Designing a minibinder against a Staphylococcaceae phage tail protein

Target sequence: MIINLETQQIHFDLEHEIPYFQAPEKNRIRLDIDVLNKKQISNIINVIFNNQSKTKCTFLSEYLYPVKFREKTRIGRFFNITNWYEEIHSTDEKYVIATIKNIKNKDLIDYSLYIKKGLVEPFIVFYNQENIFYISNAVIDIISVSKDTLDYIKSEFNDHCASPY

Starting binder, 79 residues: GELTIEEEVALAEEEVKDMSKEELRAAIARYKAEGKPVSKLFGAGALEHASLSRLQFMFMNAIVKARMKAKEEGLPPNQ

Computed backbone of the complex, before any changes:
């Protein structure tokens, strides 16, 4: 699965590193999720995703081969999944990647807090044409082609930058 | 005798069921260092925060993939 950020291509699949490590240092920020509160997470999301009709979500839906594994993601509890579409990836392993369009910021904020609490561990990314928001129970990674977005987040969250994992 | 995929998964499950998180992280790191196939699903830093079930899945999957690769190349298991 390829995410296009203007001229940059970021892969979201099991053959590549997570998005943070694919981006140039000048275009990426890693934040420690443990030290961020709801207000700070909301602020980041609202700055990054200012046109919600263009926000997409892509995630690992199911791992099929060689070991069957399905993550408890709770995606349908938070997002409208009636029109999602799937890609089957089949190399030496087989898995399903799903994509949902038109992600609302409020729902992403609520889901981010669910991840922060450790209630789910999805392999998931949110993005538009300029920005990628990767979230796990350890980090929030931001990739952006917008210098203004990166400068704002760096200035506001300088004390929350995590060491790379 | 050659084992089926289902039998290999069952053996891998038995191997990982009693491993601690620390043991699983070390085993995954060892597999990476040996050049054995480990999924890049969870970048190296993510292992510290991964749940036990996720670590078990990762190592089970790596064991089975390594054994499949060894069979494909005509090598003994654990190559």
């Amino acid at each position: 699965m390829i995410i296009n950020l203007e001229t940059q291509q970021i892969h979201f699949d099991l053959e590549h590193e997570i998005p943070y490590f694919q981006a140039p240092e000048k275009n990426r920020i890693r934040l420690d999720i443990d030290v961020l509160n709801k207000k700070q997470i909301s602020n980041i999301i609202n700055v990054i995703f200012n046109n919600q009709s263009k926000t997409k979500c892509t995630f690992l839906s199911e791992y099929l081969y060689p070991v069957k594994f399905r993550e408890k993601t709770r995606i349908g509890r938070f997002f409208n999944i009636t029109n999602w579409y799937e890609e089957i990836h089949s190399t030496d392993e087989k898995y399903v990647i799903a994509t949902i369009k038109n992600i609302k910021n409020k729902d992403l904020i609520d889901y981010s807090l669910y991840i922060k609490k450790g209630l789910v561990e999805p392999f998931i990314v949110f993005y538009n044409q300029e920005n990628i928001f990767y979230i796990s129970n350890a980090v929030i990674d931001i990739i952006s082609v917008s210098k203004d977005t990166l400068d704002y987040i760096k200035s506001e969250f300088n004390d929350h930058c995590a060491s790379p994992y | 005798g050659e084992l089926t995929i289902e039998e290999e998964v069952a053996l891998a499950e038995e191997e990982v069921k009693d491993m601690s998180k620390e043991e699983l992280r070390a085993a995954i790191a060892r597999y990476k260092a040996e050049g054995k196939p480990v999924s890049k699903l969870f970048g190296a830093g993510a292992l510290e925060h991964a749940s036990l079930s996720r670590l078990q899945f990762m190592f089970m999957n790596a064991i089975v993939k390594a054994r499949m690769k060894a069979k494909e190349e005509g090598l003994p298991p654990n190559q």

The site on this phage tail protein includes a loop from Asp13 to Ile18, the nonpolar Leu60 and Phe123, and a stretch from Tyr63 to Phe69, with several acidic residues around them. The binder meets it mainly with the loop around position 40 and helices 3 and 4. All structures and binding outcomes here are computed, not measured. Each step mutates the reference, meaning the best binder so far.

Step 1 changes serine 39 to asparagine and lysine 40 to leucine. In this binder loop, Ser39 grazes target Leu14 and Glu93, while Lys40 lies against His16 and pairs with Glu17. The variant is predicted to bind about as well as the reference, which stays. Asn39 settles against target Leu14, perhaps offsetting the lost salt bridge.

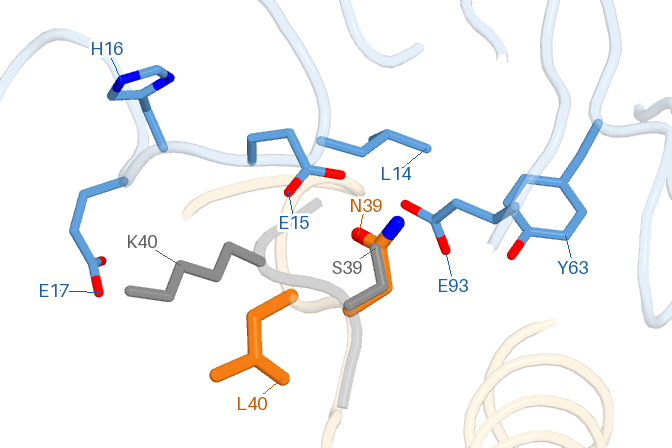
Lysine 40 to leucine and serine 39 to asparagine near target Leu14 to Glu17, with old side chains gray, new ones orange and target residues blue. Dashes in these pictures mark polar contacts in a single prediction; the text follows the consensus of the predictions, so the two can differ.

Step 2 changes lysine 40 to serine, glycine 43 to lysine and methionine 60 to arginine. Besides the Lys40 contacts, Gly43 brushes target Ile18, and Met60 in helix 4 rests on Val67. These mutations render the binder far less potent in prediction, with no reliable placement on the target. New charges beside nonpolar residues may be responsible, but no single cause is isolated.

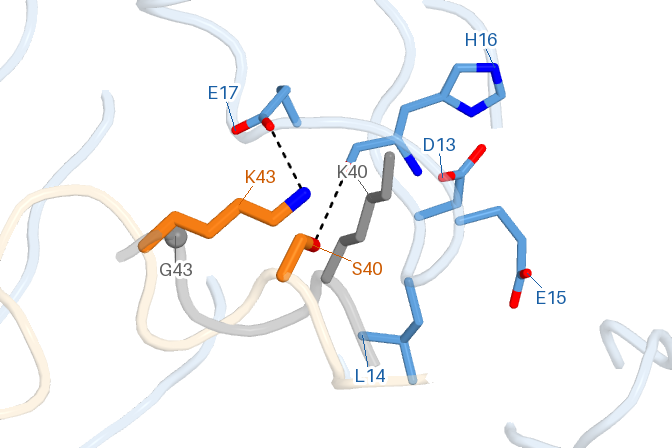
Lysine 40 to serine and glycine 43 to lysine beside target Asp13 to Glu17.

Step 3 changes glutamate 48 to serine, at a helix 3 position without lasting target contact. In terms of predicted binding, this is neither a gain nor a loss. Ser48 also stays clear of the target, so the charge seems dispensable.

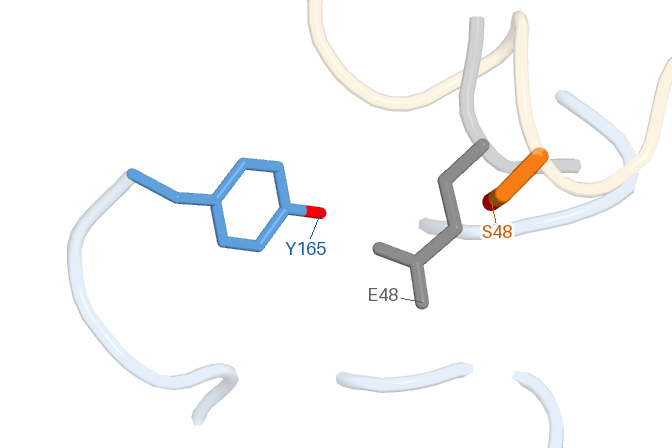
Glutamate 48 to serine, with target Tyr165.

Step 4 changes alanine 46 to glycine in helix 3 and alanine 50 to arginine in the next loop. They only skim target Tyr165 and Glu121, respectively. The variant is expected to bind about as avidly as the reference. Both positions remain marginal, and Arg50 forms no salt bridge with target Glu121.

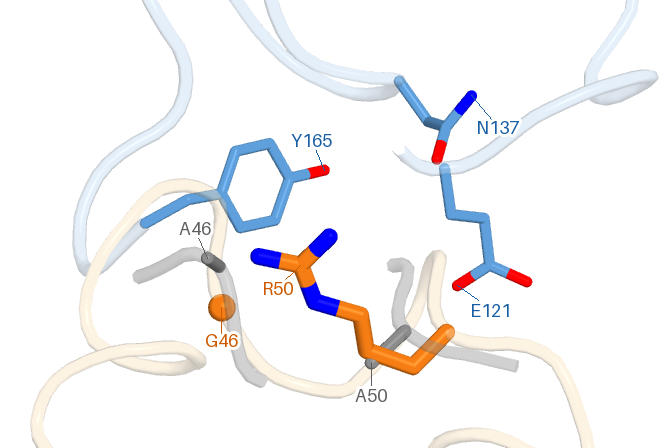
Alanine 50 to arginine and alanine 46 to glycine, with target Glu121, Asn137 and Tyr165.

Step 5 changes leucine 41 to lysine and phenylalanine 57 to leucine. Leu41 nestles against target Leu14, Leu60 and Phe123, and Phe57 in helix 4 covers Tyr63, Val67 and Phe69. The pair renders the binder much less potent in the model. Lys41 hydrogen bonds to target Tyr63 but leaves Leu60, and Leu57 reaches only Phe69. Both mutations thin the nonpolar packing, which probably explains the drop.

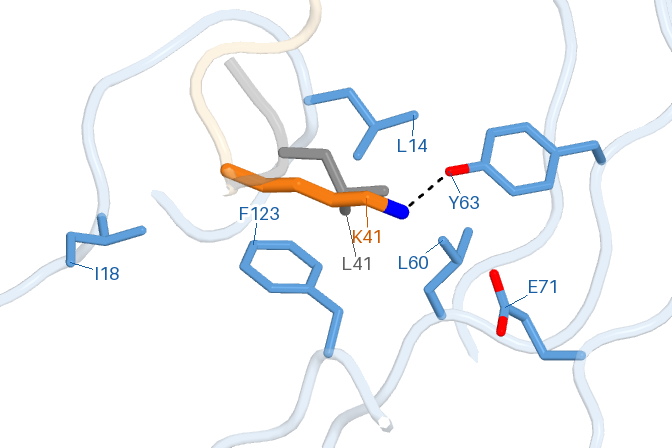
Leucine 41 to lysine among target Leu14, Leu60, Tyr63 and Phe123.

Step 6 changes asparagine 61 to phenylalanine. This helix 4 asparagine hydrogen bonds to target Tyr63 and fits against Pro66 and Val67. For predicted binding, the mutation is a setback. Phe61 gives up all those contacts and touches only target Glu93, suggesting that the spot suits a small polar side chain.

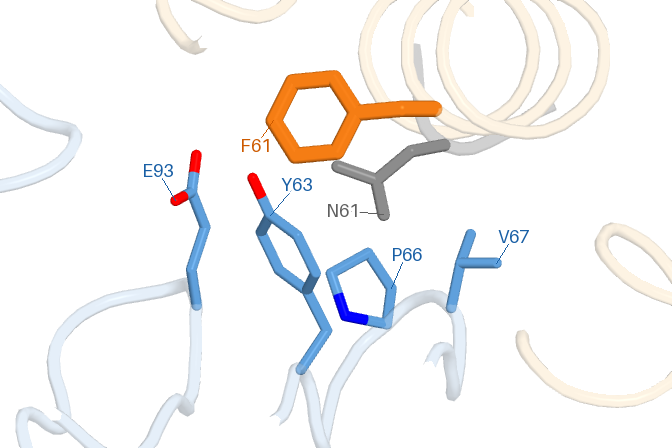
Asparagine 61 to phenylalanine near target Tyr63, Pro66, Val67 and Glu93.

Step 7 changes lysine 40 to tyrosine, glutamate 48 to phenylalanine and phenylalanine 57 to isoleucine. Lys40 engages target His16 and Glu17, Glu48 has no steady partner, and Phe57 spans Tyr63, Val67 and Phe69. The variant is predicted to bind far less avidly, and no dependable complex emerges. Losing the ring at 57 is one possible cause among three.

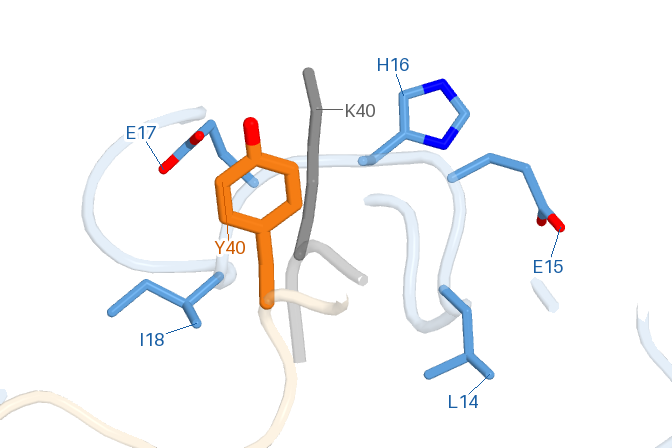
Lysine 40 to tyrosine beside target Leu14 to Ile18.

Step 8 changes glutamate 48 to isoleucine, again away from direct target contact. This renders the binder far less potent by computation, leaving its placement uncertain. Contacts do not explain the result. Since serine is tolerated, a bulky nonpolar group may disturb the binder itself.

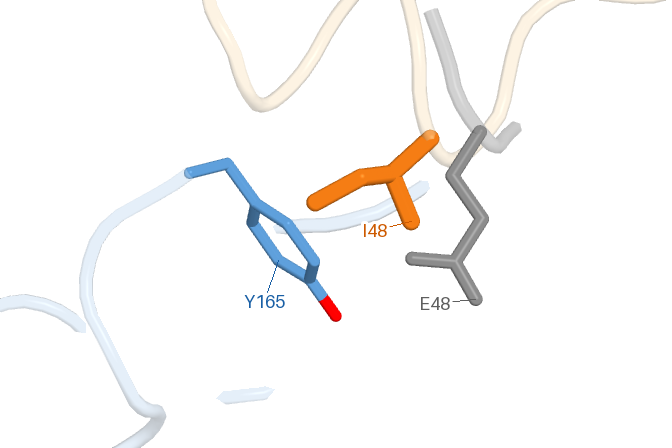
Glutamate 48 to isoleucine, laid onto the earlier design's pose, with target Tyr165.

Step 9 changes serine 39 to valine, alanine 44 to histidine and valine 64 to proline. Ser39 lightly meets target Leu14 and Glu93, Ala44 in helix 3 has no regular contact, and Val64 sits on Pro66 and Val67. In terms of predicted binding, this is a large loss, with no trustworthy docking. Proline may break helix 4, though the other mutations could contribute.

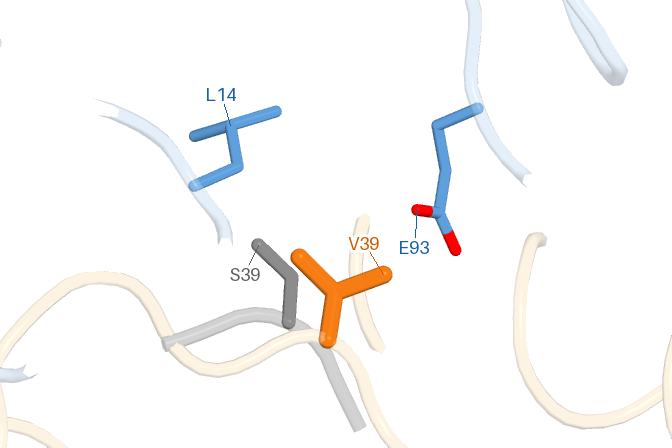
Serine 39 to valine near target Leu14 and Glu93.

Step 10 changes lysine 40 to arginine, glycine 45 to glutamate and methionine 68 to leucine. Lys40 meets target His16 and Glu17, Gly45 in helix 3 hardly reaches Tyr165, and Met68 in helix 4 lies on Tyr65 and Pro66. The variant is predicted to bind more avidly and becomes the reference. Arg40 contacts target Leu14 and His16, and Leu68 keeps Tyr65. Glu45 forms a salt bridge with target Arg30, hydrogen bonds to Tyr134 and lies against Ala138 and Val139. Filling the space beside glycine plausibly helps, but the credit cannot be divided.

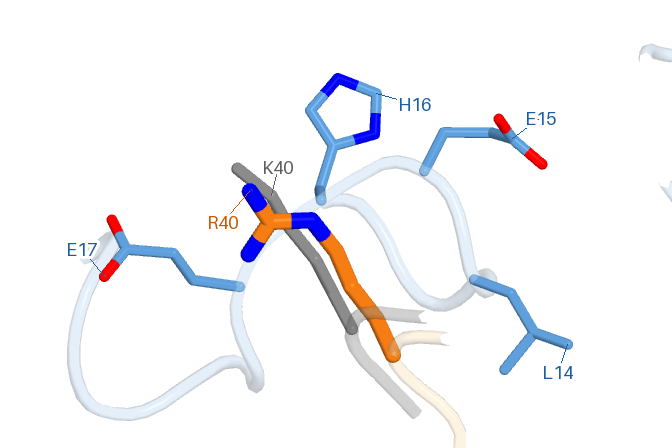
Lysine 40 to arginine beside target Leu14 to Glu17.

Step 11 changes glutamate 45 to methionine, arginine 54 to alanine and lysine 65 to glutamate. All three make salt bridges to the target: Glu45 with Arg30 and, from helix 4, Arg54 with Glu71 and Glu121 and Lys65 with Asp92 and Glu93. The mutations render the binder far less potent in prediction, without a credible bound arrangement. Glu65 could be repelled by the target's acids, and Ala54 may leave a gap.

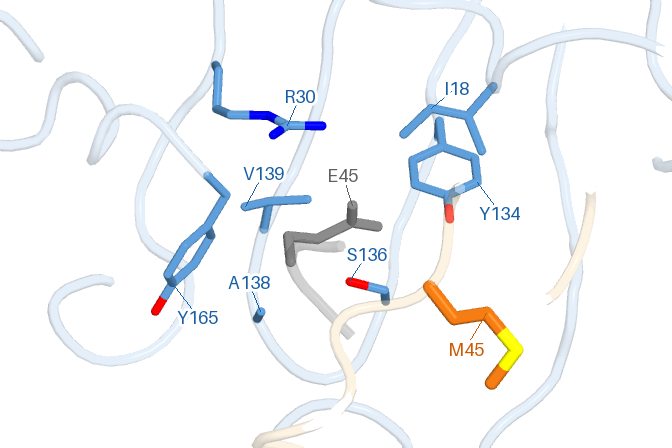
Glutamate 45 to methionine, laid onto the earlier design's pose, near target Arg30, Tyr134, Ala138 and Val139.

Step 12 changes arginine 54 to tryptophan, replacing the partner of target Glu71 and Glu121. For modelled binding, this falls far below the reference. Trp54 reaches target Tyr63 and Phe69 and hydrogen bonds to Glu71, but binder Arg40 loses Leu14 and His16. The large double ring may shift the binder enough to loosen its loop.

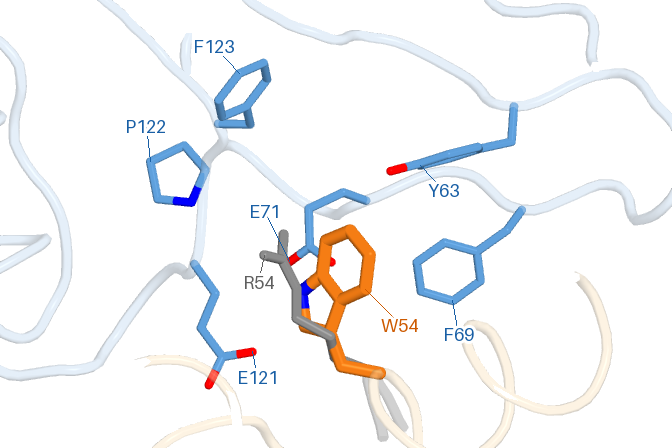
Arginine 54 to tryptophan among target Tyr63, Phe69, Glu71 and Glu121.

Step 13 changes arginine 54 to tyrosine, phenylalanine 57 to tyrosine and asparagine 61 to histidine. These helix 4 residues hold the target's Glu71 and Glu121 and its stretch from Tyr63 to Phe69. The variant is expected to bind much less avidly, and its position is unresolved. Buried hydroxyls or crowding at 61 might each be costly.

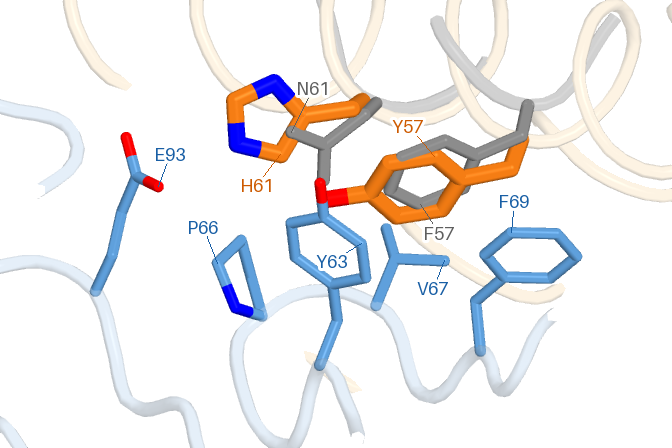
Asparagine 61 to histidine and phenylalanine 57 to tyrosine near target Tyr63, Pro66, Val67 and Phe69.

Step 14 changes arginine 54 to phenylalanine, again removing the salt bridges to target Glu71 and Glu121. This renders the binder more potent in prediction, and it becomes the reference. Phe54 lies against target Tyr63 and Phe69, and binder Arg40 gains a backbone hydrogen bond with Leu14, although Glu45 loses its salt bridge. Unlike tryptophan, a compact nonpolar ring apparently fits this aromatic patch without dislodging the loop.

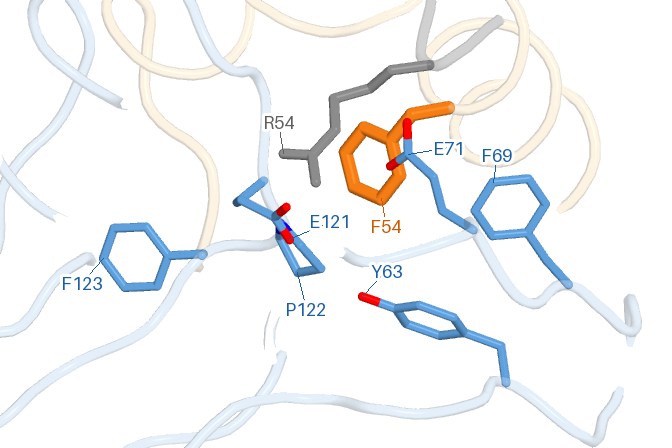
Arginine 54 to phenylalanine among target Tyr63, Phe69, Glu71 and Phe123.

Step 15 changes arginine 40 to methionine and phenylalanine 42 to leucine. Arg40 runs along target Leu14 to His16, and Phe42 presses on Leu14 and Phe123. In terms of predicted binding, this is a major loss. Met40 preserves the arginine's contacts, but Leu42 merely grazes target Ile18, and binder Leu41 loses Leu60 and its backbone bond to His16. The missing ring is the likelier cause, though it is not tested alone.

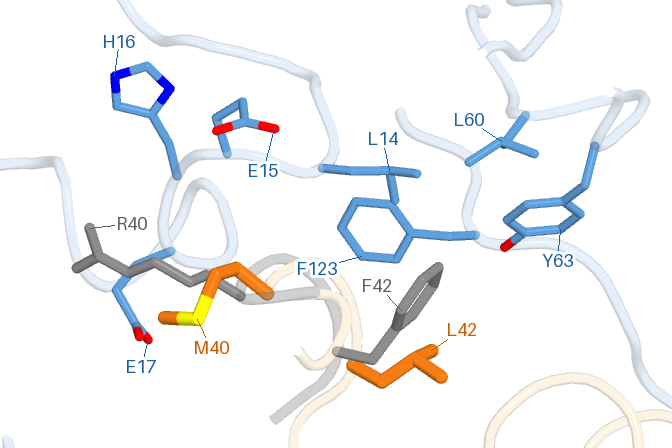
Arginine 40 to methionine and phenylalanine 42 to leucine near target Leu14 to Glu17, Leu60 and Phe123.

Step 16 changes asparagine 61 to proline. Asn61 now touches target Pro66 and hydrogen bonds to Glu93 and the Val67 backbone. The variant is predicted to bind far less avidly, with no convincing complex. Proline cannot donate those bonds and probably distorts helix 4.

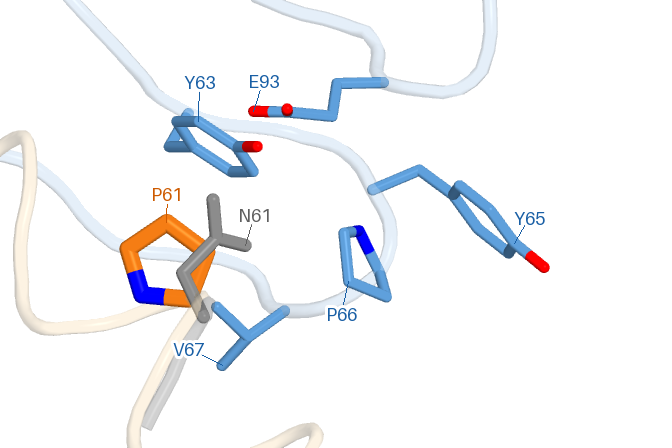
Asparagine 61 to proline near target Pro66, Val67 and Glu93.

Step 17 changes arginine 40 to lysine and leucine 41 to phenylalanine. Arg40 follows target Leu14 to His16, while Leu41 sits among Phe12, Asp13, Leu14, Ile18, Leu60 and Phe123. The pair renders the binder more potent in the model and is carried forward. Lys40 extends to target Glu17, Phe41 keeps the nonpolar neighbors, and binder Phe42 gains Leu60. The larger ring may fill the pocket better, but lysine could also contribute.

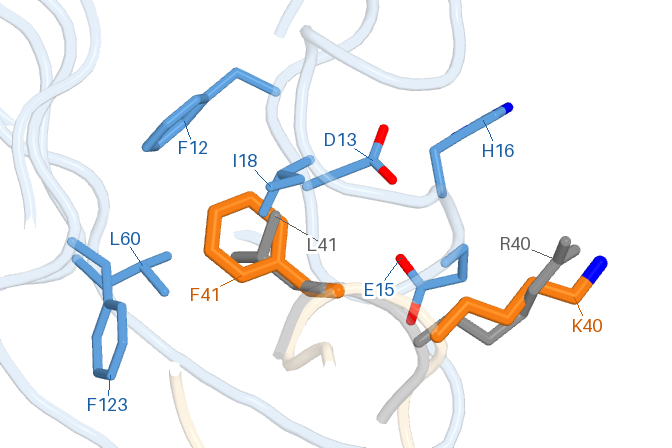
Leucine 41 to phenylalanine and arginine 40 to lysine near target Phe12, His16, Ile18, Leu60 and Phe123.

Step 18 changes glutamate 45 to leucine. Glu45 again pairs with target Arg30, and touches Ala138, Val139 and Tyr165. For predicted binding, this is about level with the reference, which stays. Leu45 contacts only target Val139, so the salt bridge appears optional.

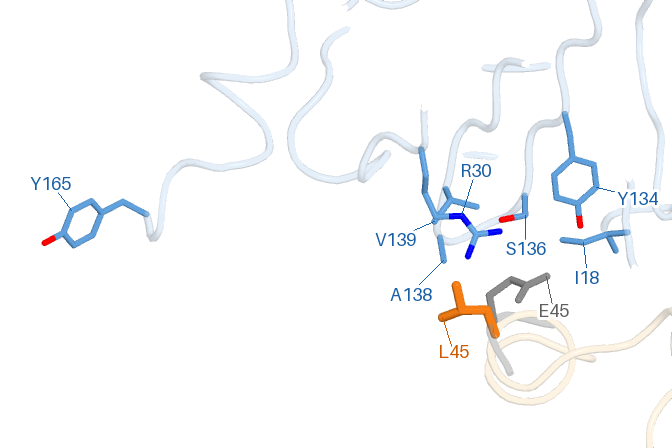
Glutamate 45 to leucine near target Arg30, Ala138, Val139 and Tyr165.

The best design comes from step 17 and is predicted to bind far better than the start, with a confidently modelled interface. It carries Phe41, Glu45, Phe54 and Leu68, with position 40 back to lysine.

Final binder: GELTIEEEVALAEEEVKDMSKEELRAAIARYKAEGKPVSKFFGAEALEHASLSFLQFMFMNAIVKARLKAKEEGLPPNQ

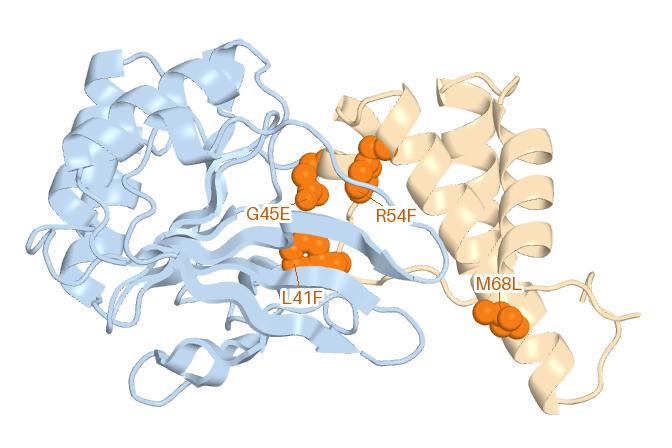
The final complex, with the target pale blue, the binder pale orange and side chains that differ from the start as orange spheres.

The predictions favor two clusters of binder phenylalanines. Phe41 and Phe42 cover target Leu14, Leu60 and Phe123, while the binder loop hydrogen bonds to the backbone of Leu14 and His16. Phe54 and Phe57 cover target Tyr63 and Phe69. Around them, the predictions favor a small polar Asn61, nonpolar residues at 60, 64 and 68 along target Tyr65 to Val67, and a positive Lys65 facing Asp92 and Glu93. Position 45 accepts glutamate or leucine, and position 40 tolerates some variety.

They disfavor tryptophan at 54, phenylalanine or proline at 61, and isoleucine at 48. With less certainty, because these come in combinations, they also argue against a charge at 41, smaller side chains at 42 or 57, proline at 64 and an acid at 65.